User: The target is a DUF402 domain-containing protein from Coprobacillaceae.

Target sequence: MYDFRFDTKLMQSFVGLQITSYKCTDTITEMVDIQIGDNVYCLINEYEELDYFLLENENTVYRISDSYRNGPDNTQITVNVNQIISKVILLNEHIVLEKNDRISYDVWDTKAIIFSLNDYELCFIKEDCWFSEKIEILKGKDLLNHIFDEQGILDDFIDMKDGMAELNNEIVVFI

Starting nanobody, numbered sequentially along the chain: DVQLVESGGGLVQPGGSLRLSCAASESKYLSYTMAWYRQGPGEQRELVAVINSRGRTRYADSVKGRFTISRDNAKNMVYLLMSNLRPEDTAVYYCNRFGKRPWGQGTQVTVSS

Expert: All the structures and binding effects here come from a predictive model, not from laboratory measurement.

User: The first step swaps the nanobody's Ser31 to Val in CDR1 and Tyr59 to Ile in CDR2. What happens?

Expert: The pair is predicted to be harmless, with no real gain, so the starting design remains the baseline. Val31 rests against the target's Ile28, as serine does. The binder's position 59 only grazes the target with either side chain.

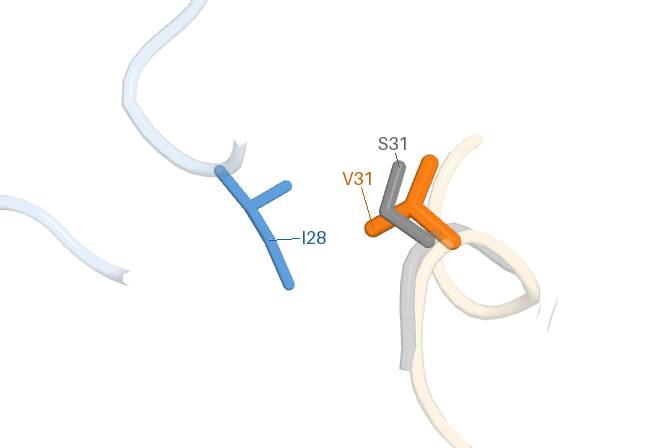
Ser31 to Val beside the target's Ile28, with the old side chain gray, the new one orange and target residues blue. Dashes in these pictures mark polar contacts in a single prediction; the discussion ignores those that don't recur across predictions.

User: What about Ser31 to Gln, Arg54 to Ala in CDR2 and Phe98 to Asn in CDR3?

Expert: The modelled interaction gets much weaker, and the binder cannot be placed reliably. In the baseline, Arg54 forms salt bridges with the target's Glu30 and Glu133, while Phe98 lies against the target's Asp128, Cys129, Trp130 and Asp156. Losing either the charge or the ring could be costly.

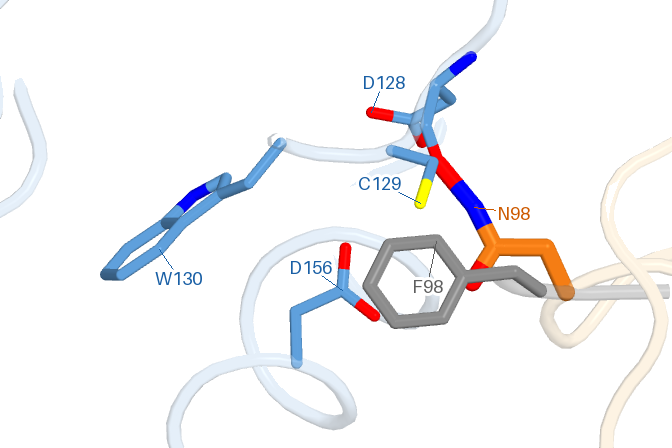
Phe98 to Asn, with the target's Asp128, Cys129, Trp130 and Asp156.

User: And Tyr32 to Lys with Thr33 to Val, both in CDR1?

Expert: That is a large predicted loss, with no dependable complex to inspect. Tyr32 normally touches the target's Ile28, and Thr33 hydrogen bonds to the target's Glu127 through both backbone and side chain. Valine has threonine's shape without its hydroxyl, which may matter, though the lysine could equally be responsible.

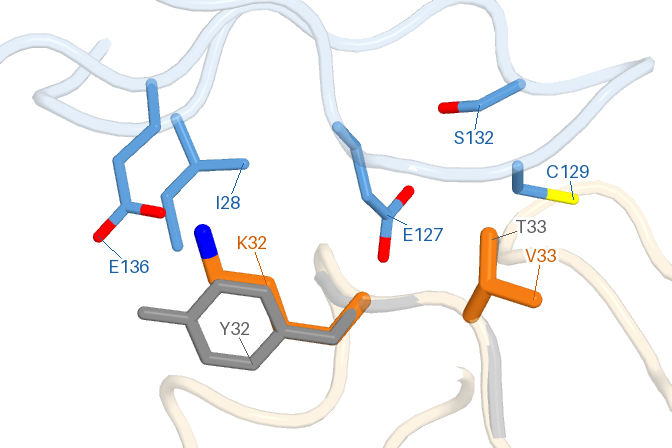
Tyr32 to Lys and Thr33 to Val, overlaid on the earlier design's pose near the target's Ile28, Glu127 and Cys129.

User: How do Tyr32 to His, Ser53 to Gly and Arg101 to Asn fare?

Expert: They rank far lower, and the binder's placement is uncertain. The swaps shrink the ring beside the target's Ile28, remove a faint CDR2 contact with the target's Lys134, and take away the CDR3 charge that pairs with the target's Asp155. Their effects cannot be separated.

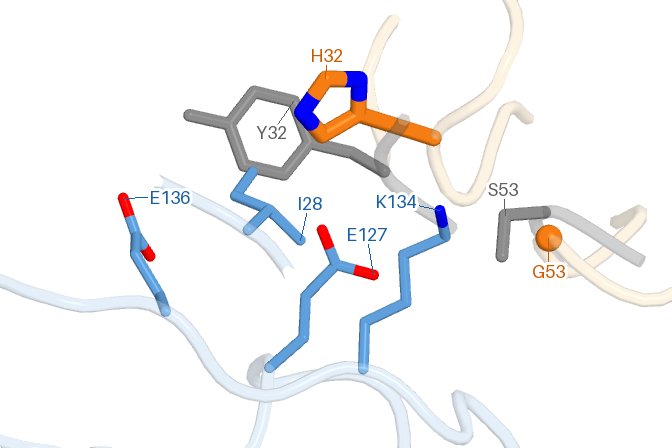
Tyr32 to His and Ser53 to Gly, with the target's Ile28, Glu127, Lys134 and Glu136.

User: What comes of Thr33 to Ser, Arg58 to Lys in CDR2 and Phe98 to Pro?

Expert: Together they are predicted to strengthen binding, and all three enter the baseline. Ser33 keeps the hydrogen bonds to the target's Glu127. Lys58 retains arginine's contacts with the target's Glu58 backbone and Phe131, adding a hydrogen bond to its Asn59 and contact with its Trp130. The binder's Leu47 and Val50 also reach that tryptophan.

These additions may outweigh the losses: Pro98 touches only the target's Cys129, and the binder's Arg101 loses its salt bridge. No single swap can take the credit.

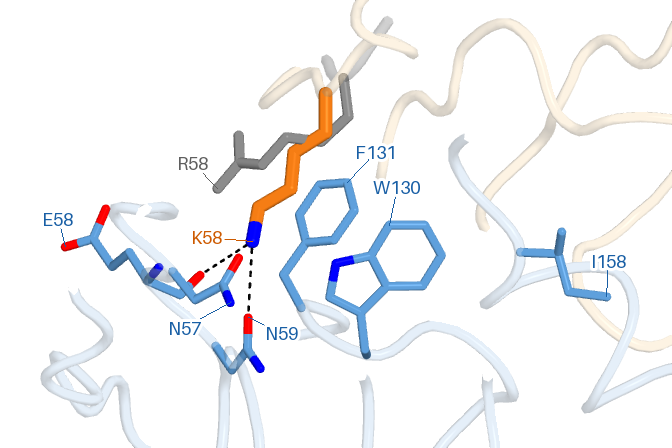
Arg58 to Lys, with the target's Glu58, Asn59, Trp130 and Phe131.

User: From there, what about Ser31 to Lys and Arg56 to Met in CDR2?

Expert: The pair is predicted to be harmful. Lys31 adds a salt bridge to the target's Asp26. Met56 still lies against the target's Tyr47 and Phe131, but lacks arginine's hydrogen bond to that tyrosine and its salt bridge to the target's Glu58. Those missing polar contacts are the likelier cause.

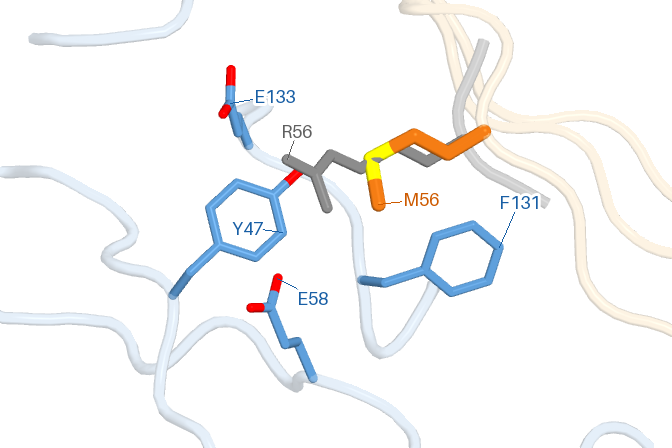
Arg56 to Met, with the target's Tyr47, Glu58 and Phe131.

User: Suppose the step is Ser31 to Asn with Lys58 to Asn.

Expert: It is predicted to weaken binding sharply, leaving no trustworthy arrangement. Asparagine is shorter than lysine and uncharged, so it may fail to span the target's Trp130 and Phe131 to reach the Glu58 backbone. The binder's Asn31 could also contribute.

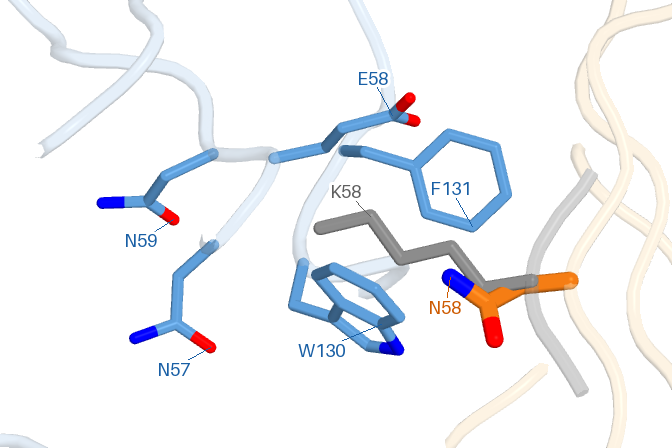
Lys58 to Asn, with the target's Glu58, Asn59, Trp130 and Phe131.

User: What do Lys58 to Arg and Gly99 to Ser in CDR3 do?

Expert: The modelled interaction gets stronger, and both swaps join the baseline. Arg58 keeps lysine's contacts except the hydrogen bond to the target's Asn59. Ser99 preserves glycine's backbone hydrogen bond to the target's Asp156, adds another through its hydroxyl, and touches the target's Gly152 and Ile153. The new contacts point toward serine, although neither swap is tested alone.

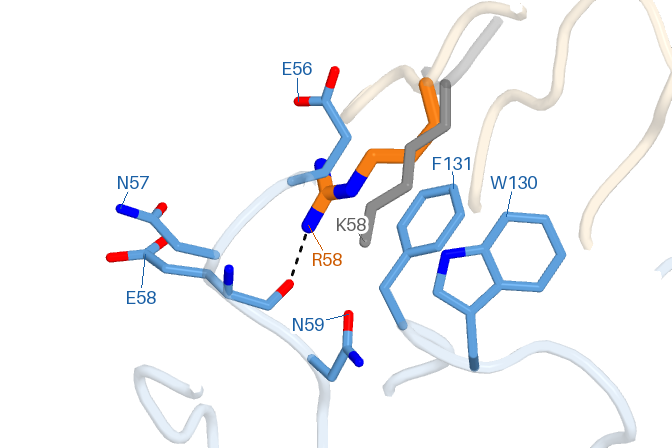
Lys58 to Arg, with the target's Glu58, Asn59, Trp130 and Phe131.

User: How about Asn52 to Phe in CDR2, Arg58 to Pro and Arg101 to Tyr?

Expert: This design ranks far lower, and the model cannot settle how it docks. The baseline's Asn52 hydrogen bonds to the target's Tyr47 and Phe131 backbone, which a phenylalanine side chain cannot do. Proline lacks Arg58's reach and may distort the binder's strand. Tyrosine cannot replace the salt bridge that Arg101 has regained with the target's Asp155. Any of these might contribute.

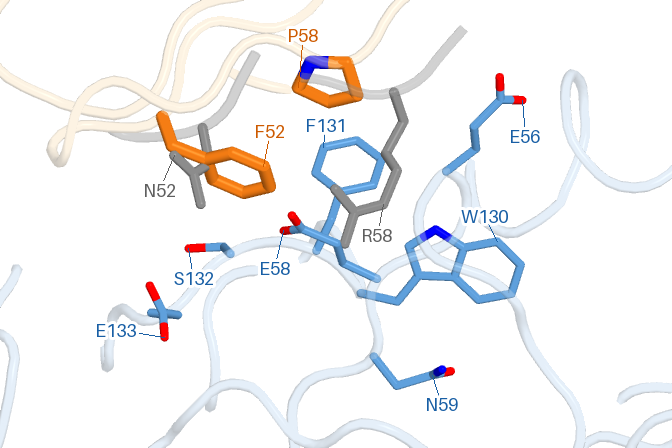
Asn52 to Phe and Arg58 to Pro, with the target's Glu58, Trp130, Phe131 and Glu133.

User: What does Pro98 to Glu do alone?

Expert: It brings a large predicted loss and no credible docking geometry. Pro98 sits against the target's Cys129, close to its Trp130, Asp128 and Asp156. A negative charge probably suits neither the hydrophobic residues nor the acidic ones.

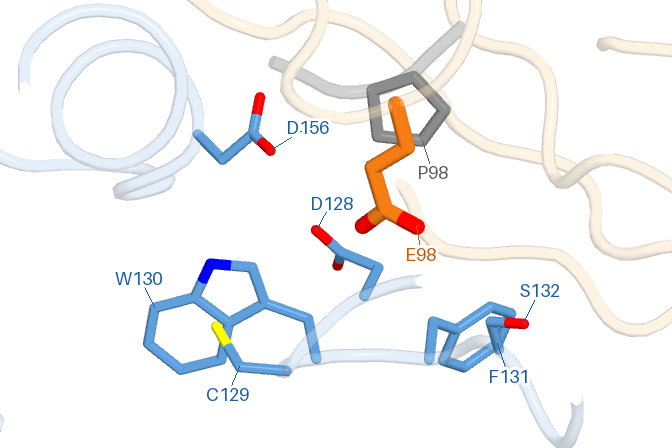
Pro98 to Glu, with the target's Asp128, Cys129, Trp130 and Asp156.

User: And Pro98 to Phe?

Expert: That swap is predicted to be helpful and is carried into the baseline. The ring extends contact from the target's Cys129 to its Asp128, Trp130 and Asp156, apparently filling space that proline leaves open. The binder's framework Glu43 also gains a salt bridge to the target's Lys161. This suggests the earlier gain with proline came from its companion swaps.

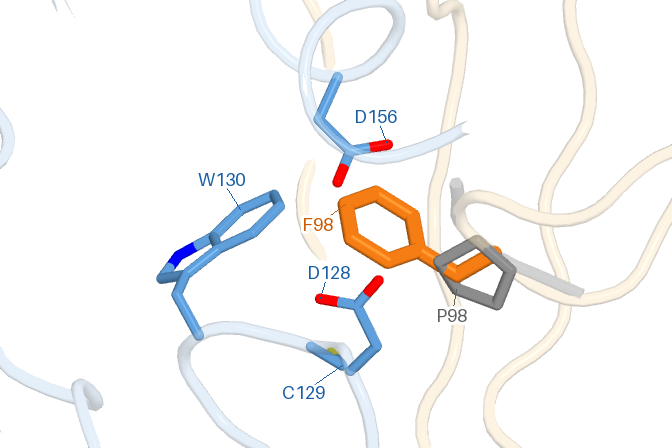
Pro98 to Phe, with the target's Asp128, Cys129, Trp130 and Asp156.

User: What happens with Arg54 to Asp and Arg58 to Lys?

Expert: The modelled interaction becomes far weaker. Asp54 puts a negative charge beside the target's Glu30 and Glu133, where arginine makes salt bridges. Lys58 pairs with the target's Glu56 and Glu58 and stays against its Trp130 and Phe131, so repulsion at the binder's position 54 is the more plausible cause.

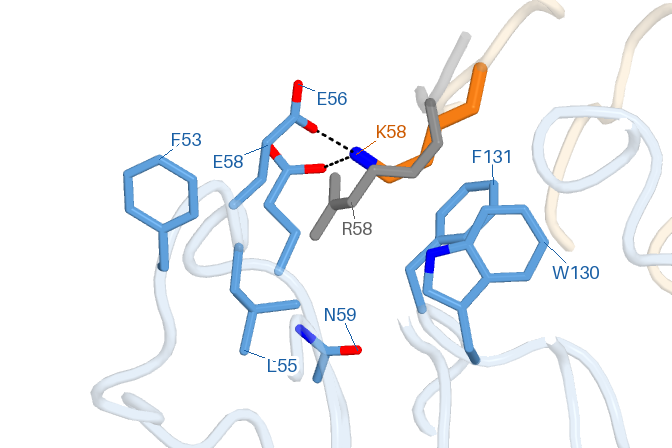
Arg58 to Lys, with the target's Glu56, Glu58, Trp130 and Phe131.

User: How does Ser31 to Lys do by itself?

Expert: It ranks about level, and the baseline keeps serine. Lys31 maintains contact with the target's Ile28 and forms a salt bridge with its Asp26, while the binder's Arg97 loses one with the target's Glu136. The two may cancel. This also supports blaming Arg56 to Met for the earlier predicted loss, though that baseline was different.

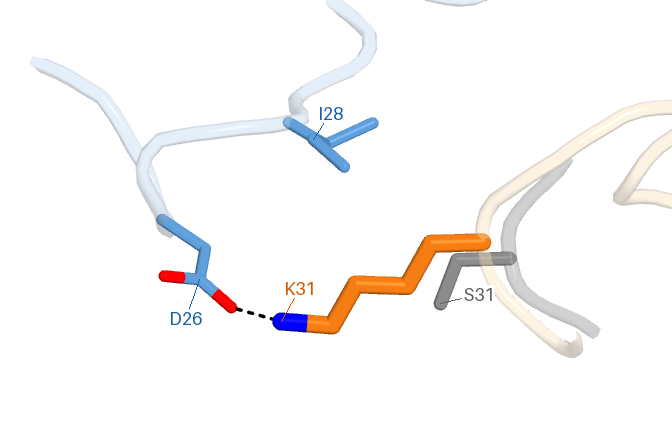
Ser31 to Lys, with the target's Asp26 and Ile28.

User: What about Ser33 to Arg with Arg54 to Lys?

Expert: They are predicted to be very harmful, and the binder's position becomes unclear. Arginine may be too bulky where Ser33 fits against the target's Glu127 and Cys129. Lys54 keeps the positive charge but may not bridge the target's Glu30 and Glu133 as arginine does.

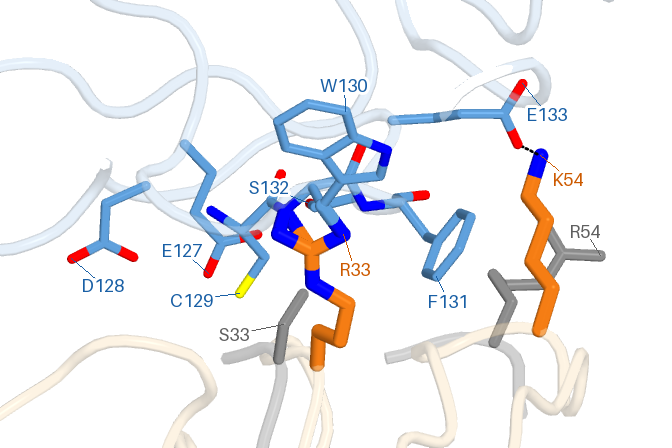
Ser33 to Arg and Arg54 to Lys, with the target's Glu127, Cys129 and Glu133.

User: And Ser31 to Lys, Arg54 to Glu and Arg58 to Lys together?

Expert: The combination is predicted to weaken binding. Glu54 hydrogen bonds to the backbone of the target's Glu133 and touches its Lys134, but gives up arginine's salt bridges and sits near Glu133's negative charge. Lys31 pairs with the target's Asp26, and Lys58 with its Glu56 and Glu58, evidently without making up the difference.

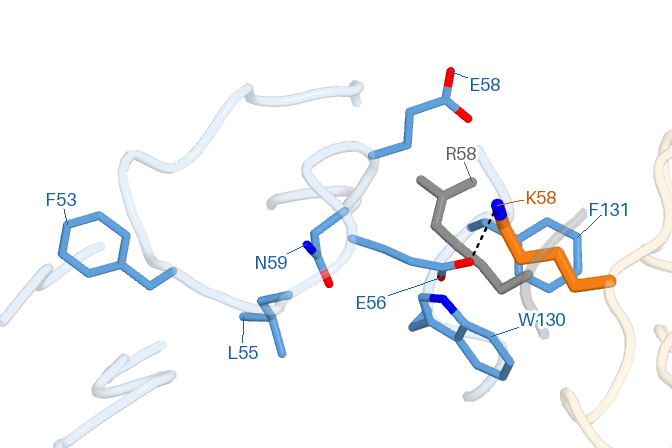
Arg58 to Lys, with the target's Glu56, Glu58, Trp130 and Phe131.

User: What does Arg54 to Glu do alone?

Expert: The predicted loss is large. Glu54 faces the like charges of the target's Glu30 and Glu133, and the binder's Tyr32, Ser53 and Ser99 each lose a contact. This isolates the cost of replacing Arg54 with an acid, and suggests the two lysines soften it in the previous step.

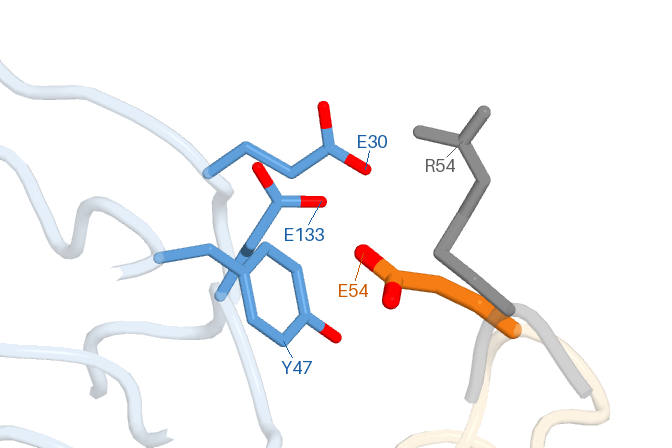
Arg54 to Glu, with the target's Glu30, Tyr47 and Glu133.

User: How does Ser31 to Gly fare?

Expert: It ranks lower. Gly31 only brushes the target's Ile28 and Lys134, and the binder trades a salt bridge from Glu46 to the target's Lys161 for one from Lys100 to the target's Asp128. Since valine and lysine are both tolerated here, having a side chain against the target's Ile28 seems to matter more than its identity. Glycine may also loosen the loop.

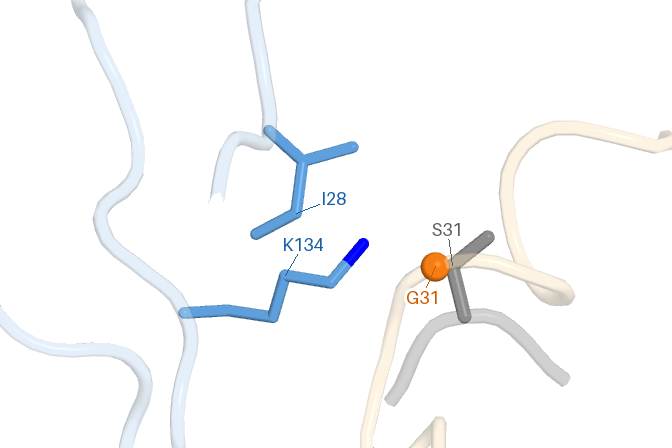
Ser31 to Gly, with the target's Ile28 and Lys134.

User: What about Ser33 to Thr, Arg56 to Tyr and Arg101 to Gly?

Expert: The modelled interaction weakens greatly, with no reliable placement. Threonine makes the same contacts as serine in the starting design, and Arg101 only skims the target in this baseline. Suspicion therefore falls on Tyr56, which cannot form arginine's salt bridge with the target's Glu58, though the swap is not isolated.

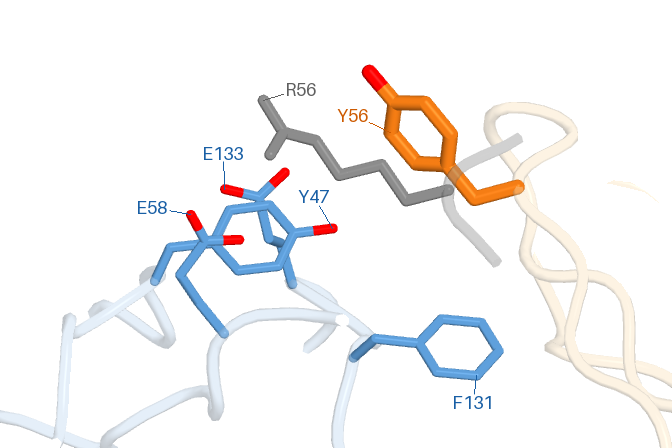
Arg56 to Tyr, with the target's Tyr47, Glu58 and Phe131.

User: Which design comes out best, and what does this target want from a binder?

Expert: The best is the baseline reached with Pro98 to Phe: DVQLVESGGGLVQPGGSLRLSCAASESKYLSYSMAWYRQGPGEQRELVAVINSRGRTRYADSVKGRFTISRDNAKNMVYLLMSNLRPEDTAVYYCNRFSKRPWGQGTQVTVSS

It differs from the start only by Thr33 to Ser and Gly99 to Ser, yet ranks far higher. Confidence in its predicted interface is moderate.

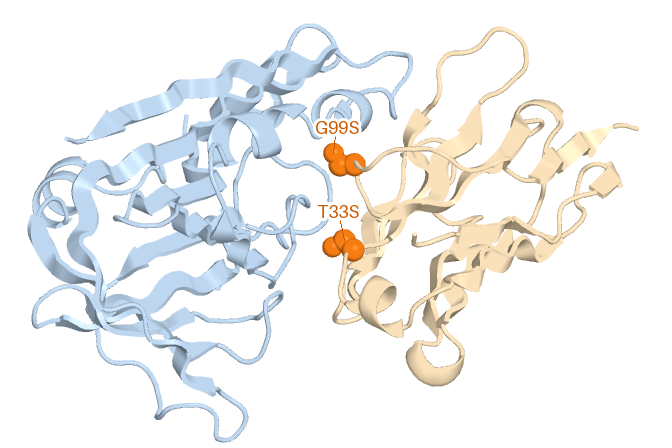
The final complex, with the target pale blue, the binder pale orange and the side chains that differ from the start as orange spheres.

The predictions favor positive charge in CDR2, facing the target's acidic residues. The clearest case is Arg54, between the target's Glu30 and Glu133. Arg56 appears to suit the target's Tyr47 and Glu58, and the binder's position 58 seems to need a long basic side chain, arginine or lysine.

Against the target's Cys129, Trp130 and Phe131, they favor hydrophobic cover, notably from Phe98, with the binder's Leu47 and Val50 alongside. Small hydroxyl side chains fit nearby, with Ser33 bonding to the target's Glu127 and Ser99 to its Asp128 and Asp156, though neither is tested alone. The binder's position 31 accepts varied side chains against the target's Ile28.

The predictions argue against acids at the binder's positions 54 and 98 and glycine at 31. Less certainly, since the evidence comes from combined swaps, they also disfavor removing the charge at 56 or 58, replacing Tyr32 or Asn52, and adding bulk at 33.